# Side-chain swaps in a minibinder against a bacterial helix-turn-helix protein

The starting design is a 76-residue minibinder that lays two helices against its target, a bacterial HTH cro/C1-type domain-containing protein.

Target: MSEAGKKRPNPIDVHVGCRIRLRRTMSGMSQERLGDSLGITFQQIQKYERGTNRVGASRLQNIANILNVPVSFFFENSPGQDTSLIDLPQDDLQTFLSSPEGFRLNQEFVKIADPKVRHRIVEMVKAIAADQDEGPAEL

Starting design: PLSRRERRRYRRRLRKVMESFDAFEEDYLEIRRRIEAEGGGAGEESLRRLEAIYEVIALAFIAAIEFLQRLLEEDQ

Modelled complex:
């Protein structure tokens, strides 16, 4: 707060930015491609996704259109927002991620730099969760 | 409230989490491109599975980022 150049993100802006990033990446889109679609630089997209630059309402609607989601997607599970509309999967995930166990798991997982190792861990977790340990061979 | 040492430590951790997420995203997008290039029905199934895996891990990164950001803000 004391430094004028320090742009401490508002929690809502951080959340919206994270949701934009989530949807963009799941769609297979780079920051540069999203920026091109909006007529702005990828550095602007980075700032939006990190919450250091607030997304105006009309810009957010354009992002929603490009990413093929309703604007409400970016506010799901927002801090200080009622989450009654998304109970089952988001409720369980949010509870776990907020727990000491969830936090510790995240701390350890981020230490794994090798993408092959990360992939294998995720495949093992999925197999355990699915009650079946086999996936399609072509995977 | 956080000491100066604790605040510096959490800022460093936040930076490392963000860097790890950036690396993970880059790897995911590369793998996705390879699957898309192969195409076909098997490619679509592989893509759906990859997206499901990515979402779980991405949400974990996001939760860590939001937690650390809030921790650093609340100590104001």
């Amino acid at each position: 707060m004391s430094e004028a150049g320090k742009k401490r993100p508002n929690p809502i802006d951080v959340h919206v930015g994270c949701r934009i990033r989530l949807r963009r990446t799941m769609s297979g889109m780079s920051q540069e491609r999203l920026g091109d679609s909006l007529g702005i630089t990828f550095q602007q997209i980075q700032k939006y996704e990190r919450g250091t630059n607030r997304v105006g309402a009309s810009r957010l609607q354009n992002i929603a259109n490009i990413l093929n989601v309703p604007v409400s997607f970016f506010f799901e599970n927002s801090p200080g927002q009622d989450t009654s509309l998304i109970d089952l999967p988001q409720d369980d995930l949010q509870t776990f991620l907020s727990s000491p166990e969830g936090f510790r798991l995240n701390q350890e997982f981020v230490k794994i730099a090798d993408p092959k190792v990360r992939h294998r861990i995720v495949e093992m977790v999925k197999a355990i969760a699915a009650d079946q340990d086999e996936g399609p061979a072509e995977l | 409230p956080l000491s100066r040492r604790e605040r510096r430590r959490y800022r460093r951790r936040l930076r490392k989490v963000m860097e790890s997420f950036d690396a993970f995203e880059e790897d995911y997008l590369e793998i996705r491109r390879r699957i898309e290039a192969e195409g076909g029905g098997a490619g679509e199934e592989s893509l759906r599975r990859l997206e499901a895996i990515y979402e779980v891990i991405a949400l974990a990164f996001i939760a860590a980022i939001e937690f650390l950001q809030r921790l650093l803000e609340e100590d104001q």

On the binder's first helix, D22 forms salt bridges with target R21 and R50, and E25 with target R21 and R24. Binder Y28 and R32 hydrogen-bond to the backbone of target T25 and M26, respectively. The second helix runs from target T25 and M26, past C18 and H15, to V14 and P11. All structures and outcomes here come from a structural model, and remain plausible predictions untested by measurement.

## 1. I57→R

The swap I57→R, in the binder's second helix, is predicted to be advantageous. Neither isoleucine nor arginine holds a steady contact with the target. The pose shifts, but the contacts do not explain the gain. R57 is carried forward.

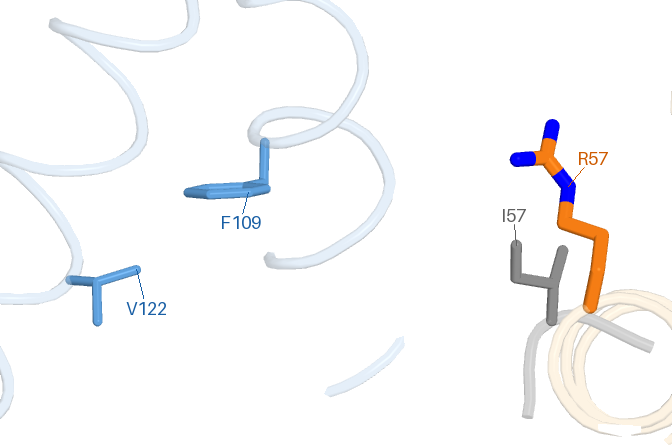
I57→R is shown with target F109 and V122, with the old side chain gray, the new one orange and target residues blue. Each close-up shows one of several predicted models, with close polar atoms joined by dashes; a bond that most other predictions lack is treated as absent in the text.

## 2. A60→Q

A60→Q, also in the second helix, is predicted to be tolerated. Alanine has no steady partner, whereas the longer glutamine reaches target L97. The added contact brings no clear benefit, and A60 stays.

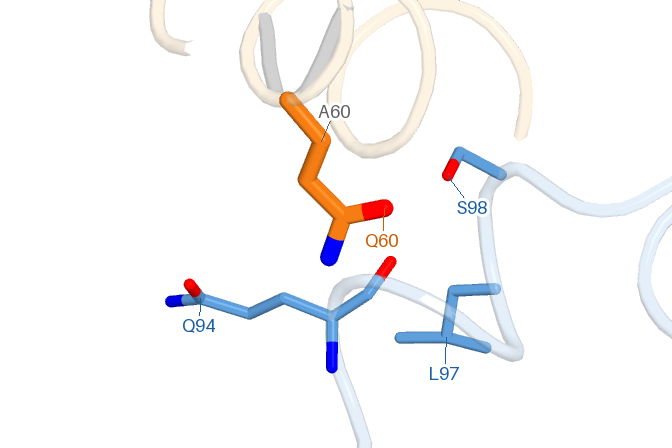
A60→Q is shown with target Q94, L97 and S98, the old binder superposed on the new pose.

## 3. Y54→T

With Y54→T, the modelled interface deteriorates. The second-helix tyrosine hydrogen-bonds to target T25 and lies against both T25 and M26; threonine keeps only the M26 contact. Binder Y28 also loses its bond to the T25 backbone. Threonine has a hydroxyl too, but probably lacks the reach that the aromatic ring provides.

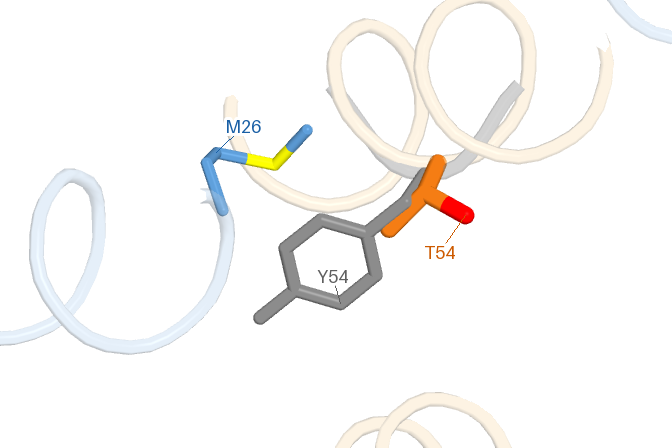
Y54→T is shown with target M26, the old binder superposed on the new pose.

## 4. E66→M

E66→M is expected to reduce affinity sharply. From the second helix, glutamate rests against target H15 and hydrogen-bonds to it. Methionine gives up both interactions and touches target V14 instead. A nonpolar contact appears to be a poor substitute for pairing a carboxylate with the histidine.

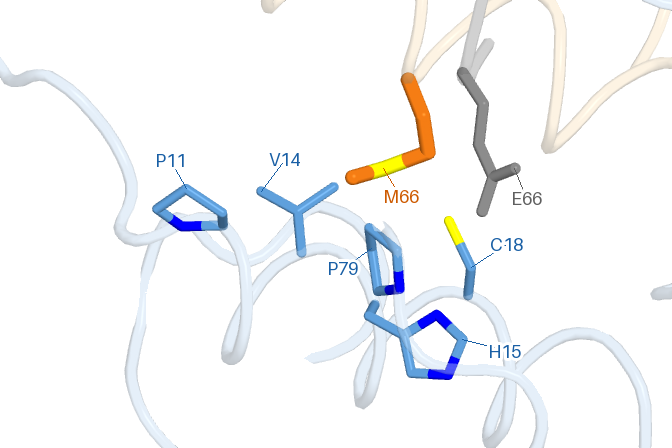
E66→M is shown with target P11, V14, H15, C18 and P79.

## 5. E51→S

Predicted binding is essentially unchanged by E51→S. In the best design so far, this second-helix glutamate leans on target M26, which the short serine only grazes. That contact seems to contribute little, and the swap is not adopted.

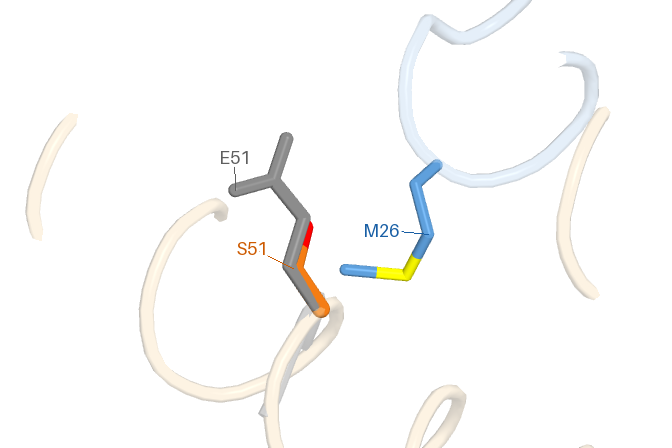
E51→S is shown with target M26, the old binder superposed on the new pose.

## 6. I62→V

The design with I62→V is predicted to bind much worse. Both residues sit against target C18 from the second helix, so the contacts alone do not account for the loss. Valine is one methylene smaller, and may leave a gap where the fit needs to be snug.

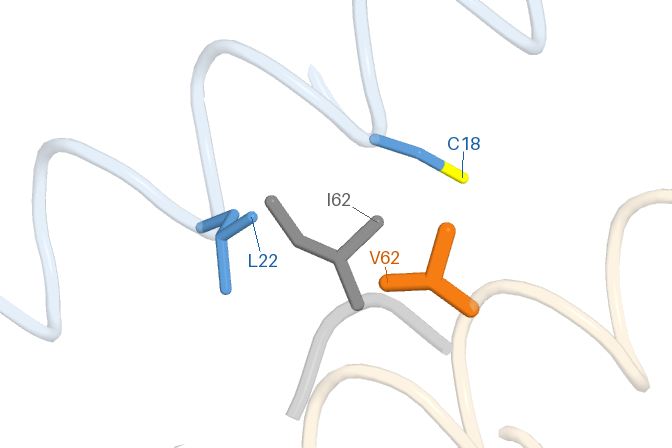
I62→V is shown with target C18 and L22.

## 7. F21→Q

F21→Q, in the first helix, is predicted to be severely damaging. In the best design so far, binder F21 lies against target R21 and hydrogen-bonds to it through a backbone atom. Glutamine also touches and hydrogen-bonds to this arginine, but the surrounding contacts rearrange.

Binder Y28 moves its hydrogen bond from the backbone of target T25 to that of M26, and binder E25 and Y28 gain packing on target R21 and M26, respectively. Meanwhile, binder Y54 loses its bond to target T25, and binder E55 leaves target M26. An aromatic face suits arginine's flat, charged group, and may help hold the helix in register.

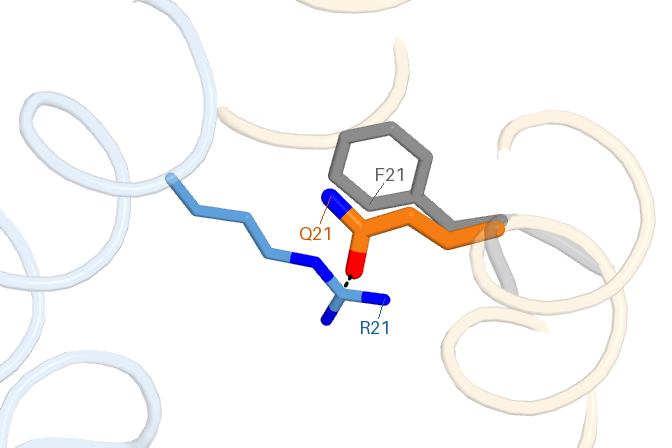
F21→Q is shown with target R21, the old binder superposed on the new pose.

## 8. R11→H

The first-helix swap R11→H leaves the modelled interface about as good as before. Neither side chain engages the target steadily, which probably explains the indifference. R11 is retained.

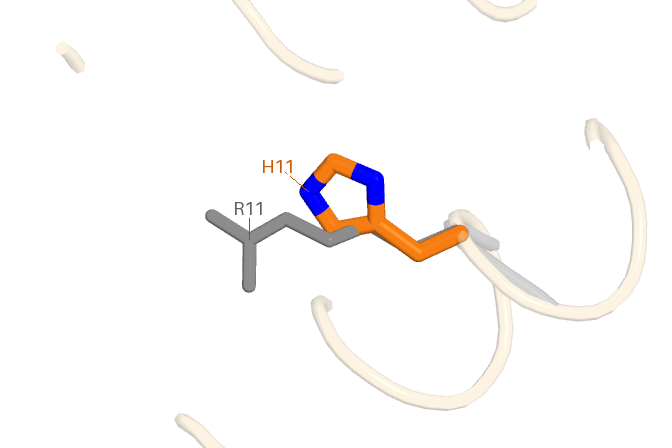
R11→H is shown with the old binder superposed on the new pose and no target residue near enough to draw.

## 9. L68→E

L68→E is expected to reduce affinity. In the best design so far, this second-helix leucine meets target F103, whereas glutamate finds no steady partner. Binder D22 also loses its salt bridge to target R50. New contacts from binder Y28 to target M26, and from binder R32 to target S27, do not compensate. A charged group is probably ill suited to this nonpolar spot.

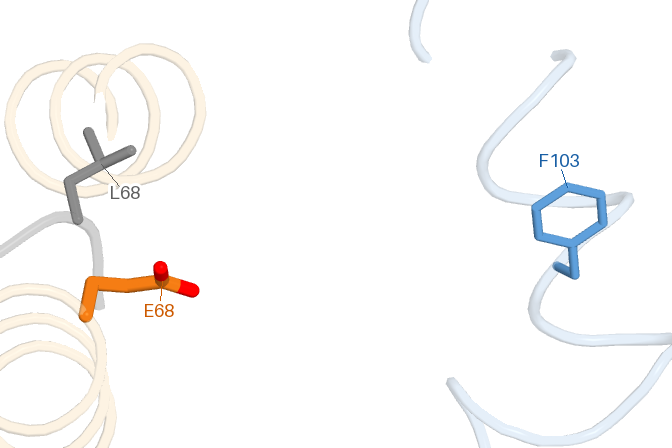
L68→E is shown with target F103.

## 10. E66→D

E66→D is predicted to bind worse, although the loss is smaller than with methionine. Aspartate preserves the hydrogen bond and packing with target H15, and adds a contact with target P79.

Elsewhere, binder M18 leaves target R50, Y54 loses its bond to target T25, and Y28 switches from the backbone of target T25 to that of M26. Binder E25 gains a bond to target T25. The shorter acid may reach the histidine only by displacing the binder, suggesting that both chemistry and length matter here.

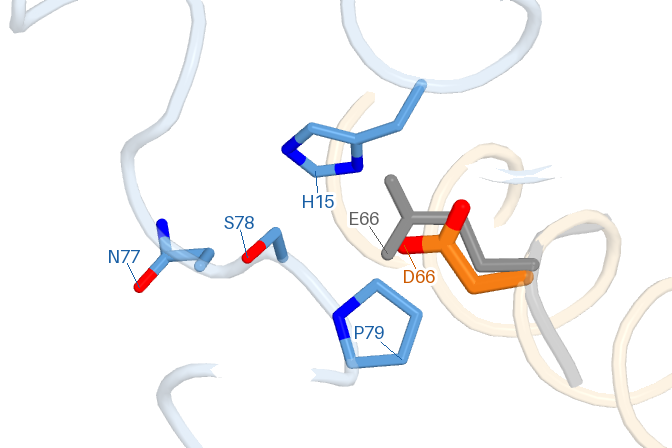
E66→D is shown with target H15, N77, S78 and P79, the old binder superposed on the new pose.

## 11. F21→L

The modelled interface deteriorates with F21→L, though less than with glutamine. Leucine still touches target R21, but the backbone hydrogen bond disappears, as does the salt bridge from binder D22 to target R50. Binder Y28 and Y54 again lose their bonds to target T25, while Y28 turns to target M26 and binder L29 settles against target T25. Together, the two variants suggest that nonpolar bulk replaces only part of what the ring supplies.

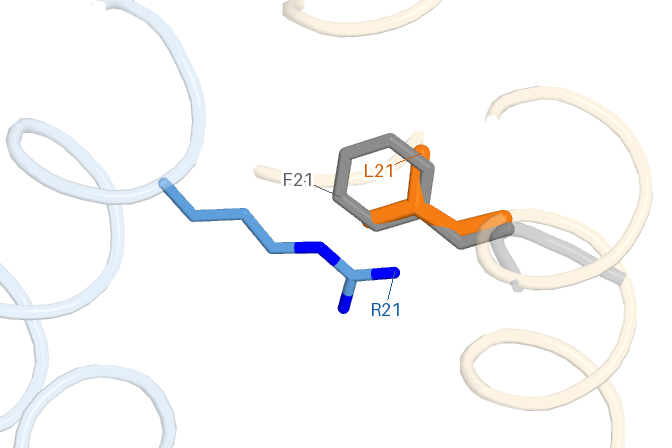
F21→L is shown with target R21, the old binder superposed on the new pose.

## 12. Q69→M

Q69→M, late in the second helix, is predicted to be damaging. Both side chains rest on target V14, so the contacts offer no clear cause. The polar amide may suit this edge of the interface better than methionine does.

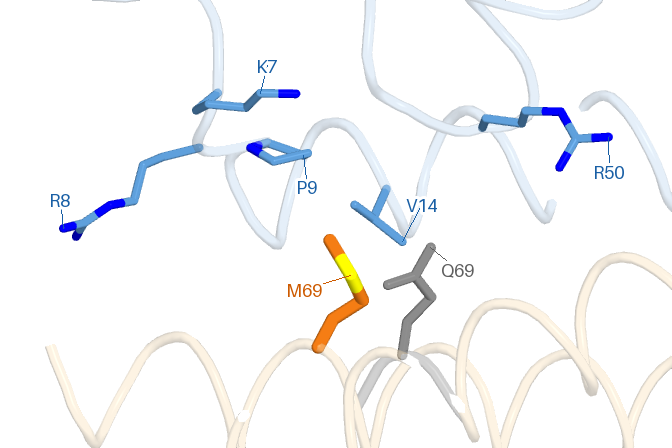
Q69→M is shown with target K7, R8, P9, V14 and R50.

## 13. A58→W

A58→W is expected to reduce affinity drastically. The second-helix alanine just brushes target L22. With tryptophan, the model cannot place the binder reliably, so no new contacts can be described. The large indole probably does not fit where the helices approach each other.

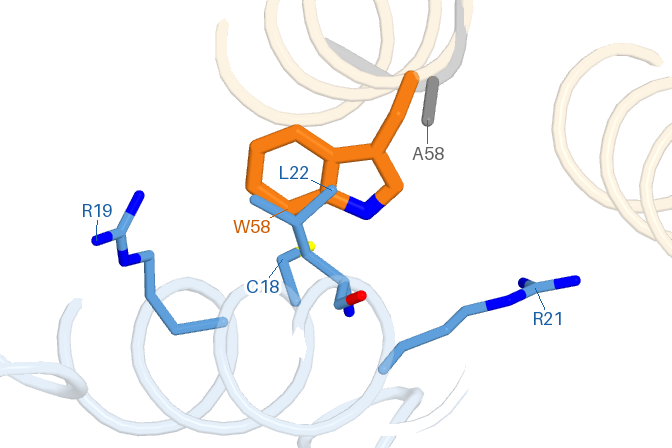
A58→W is shown with target C18, R19, R21 and L22, the variant superposed on the earlier design's pose.

## 14. E73→D

E73→D, near the end of the second helix, is predicted to be tolerated. Glutamate lies against target P11, while aspartate makes only glancing contact with target R8 and P11. Neither acid forms a salt bridge, so the charge may do little here. The best design so far keeps E73.

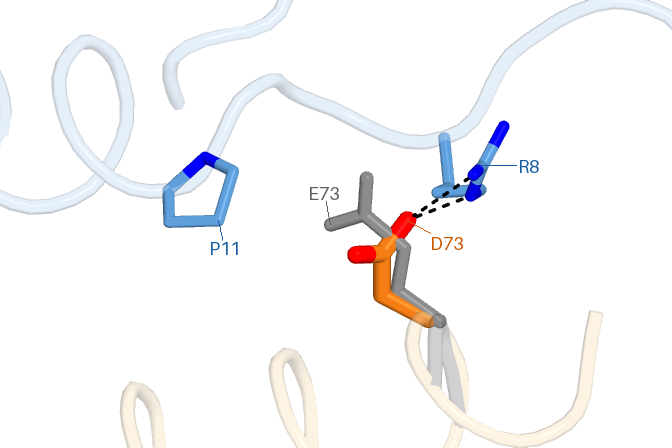
E73→D is shown with target R8 and P11, the old binder superposed on the new pose.

## 15. F67→Y

F67→Y makes no appreciable difference to predicted binding. The second-helix phenylalanine contacts target F103, whereas tyrosine only skims target I86. This ring's contact with F103 appears dispensable, and the swap is not carried forward.

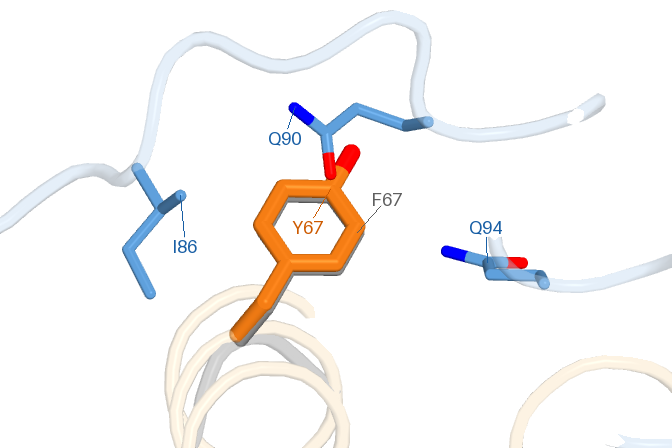
F67→Y is shown with target I86, Q90 and Q94, the old binder superposed on the new pose.

## 16. E73→A

E73→A is expected to enhance affinity. Alanine keeps the contact with target P11, and as the pose shifts, binder I62 gains packing on target L22. Since shortening the acid to aspartate changes little, the benefit plausibly comes from placing a small, uncharged, helix-favoring residue against the proline. The swap is kept.

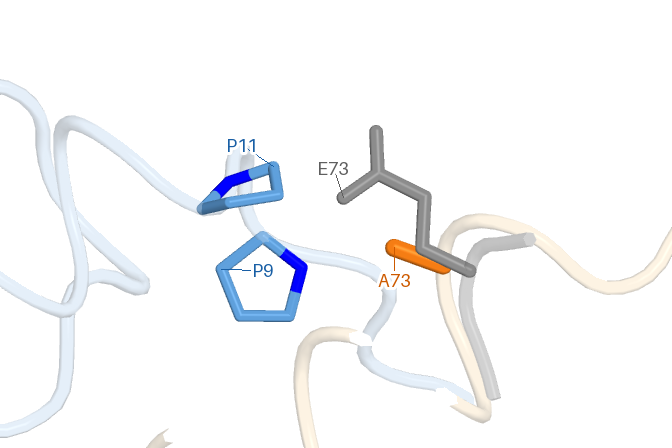
E73→A is shown with target P9 and P11, the old binder superposed on the new pose.

## What the target wants from a binder

The best design overall carries I57→R + E73→A. It is predicted to bind far better than the starting design, with a confidently modelled interface.

Final design: PLSRRERRRYRRRLRKVMESFDAFEEDYLEIRRRIEAEGGGAGEESLRRLEAIYEVRALAFIAAIEFLQRLLAEDQ

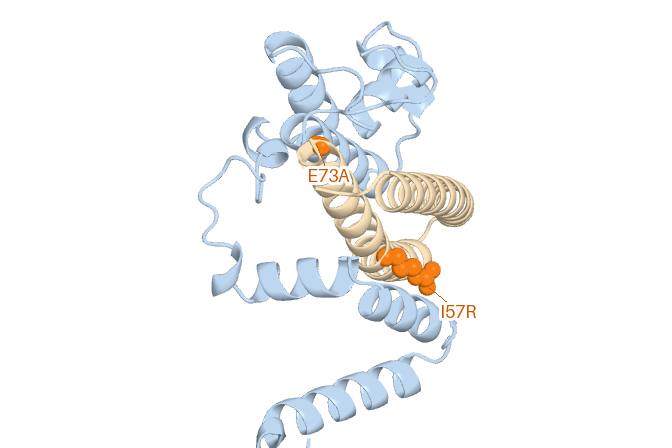
The final complex is shown with the target pale blue, the binder pale orange and the side chains that differ from the start as orange spheres.

On the binder's first helix, the predictions favor an aromatic ring at position 21 against target R21. Binder D22 and E25 supply salt bridges to the target's arginines, while Y28 and R32 bond to its backbone, although none of these four is tested by a swap.

On the second helix, they favor tyrosine at 54 to reach target T25, isoleucine at 62 against target C18 and L22, and glutamate at 66 for target H15. Leucine is preferred at 68, glutamine at 69, and alanine at 73 beside target P11. Arginine at 57 helps for reasons the contacts leave open. Binder positions 11, 51, 60 and 67 tolerate the swaps tried.

The predictions argue against bulk at binder position 58, charge at 68, methionine at 66 or 69, and loss of the ring at 21. They also disfavor shortening 54, 62 or 66, even when the replacement keeps a similar chemical group.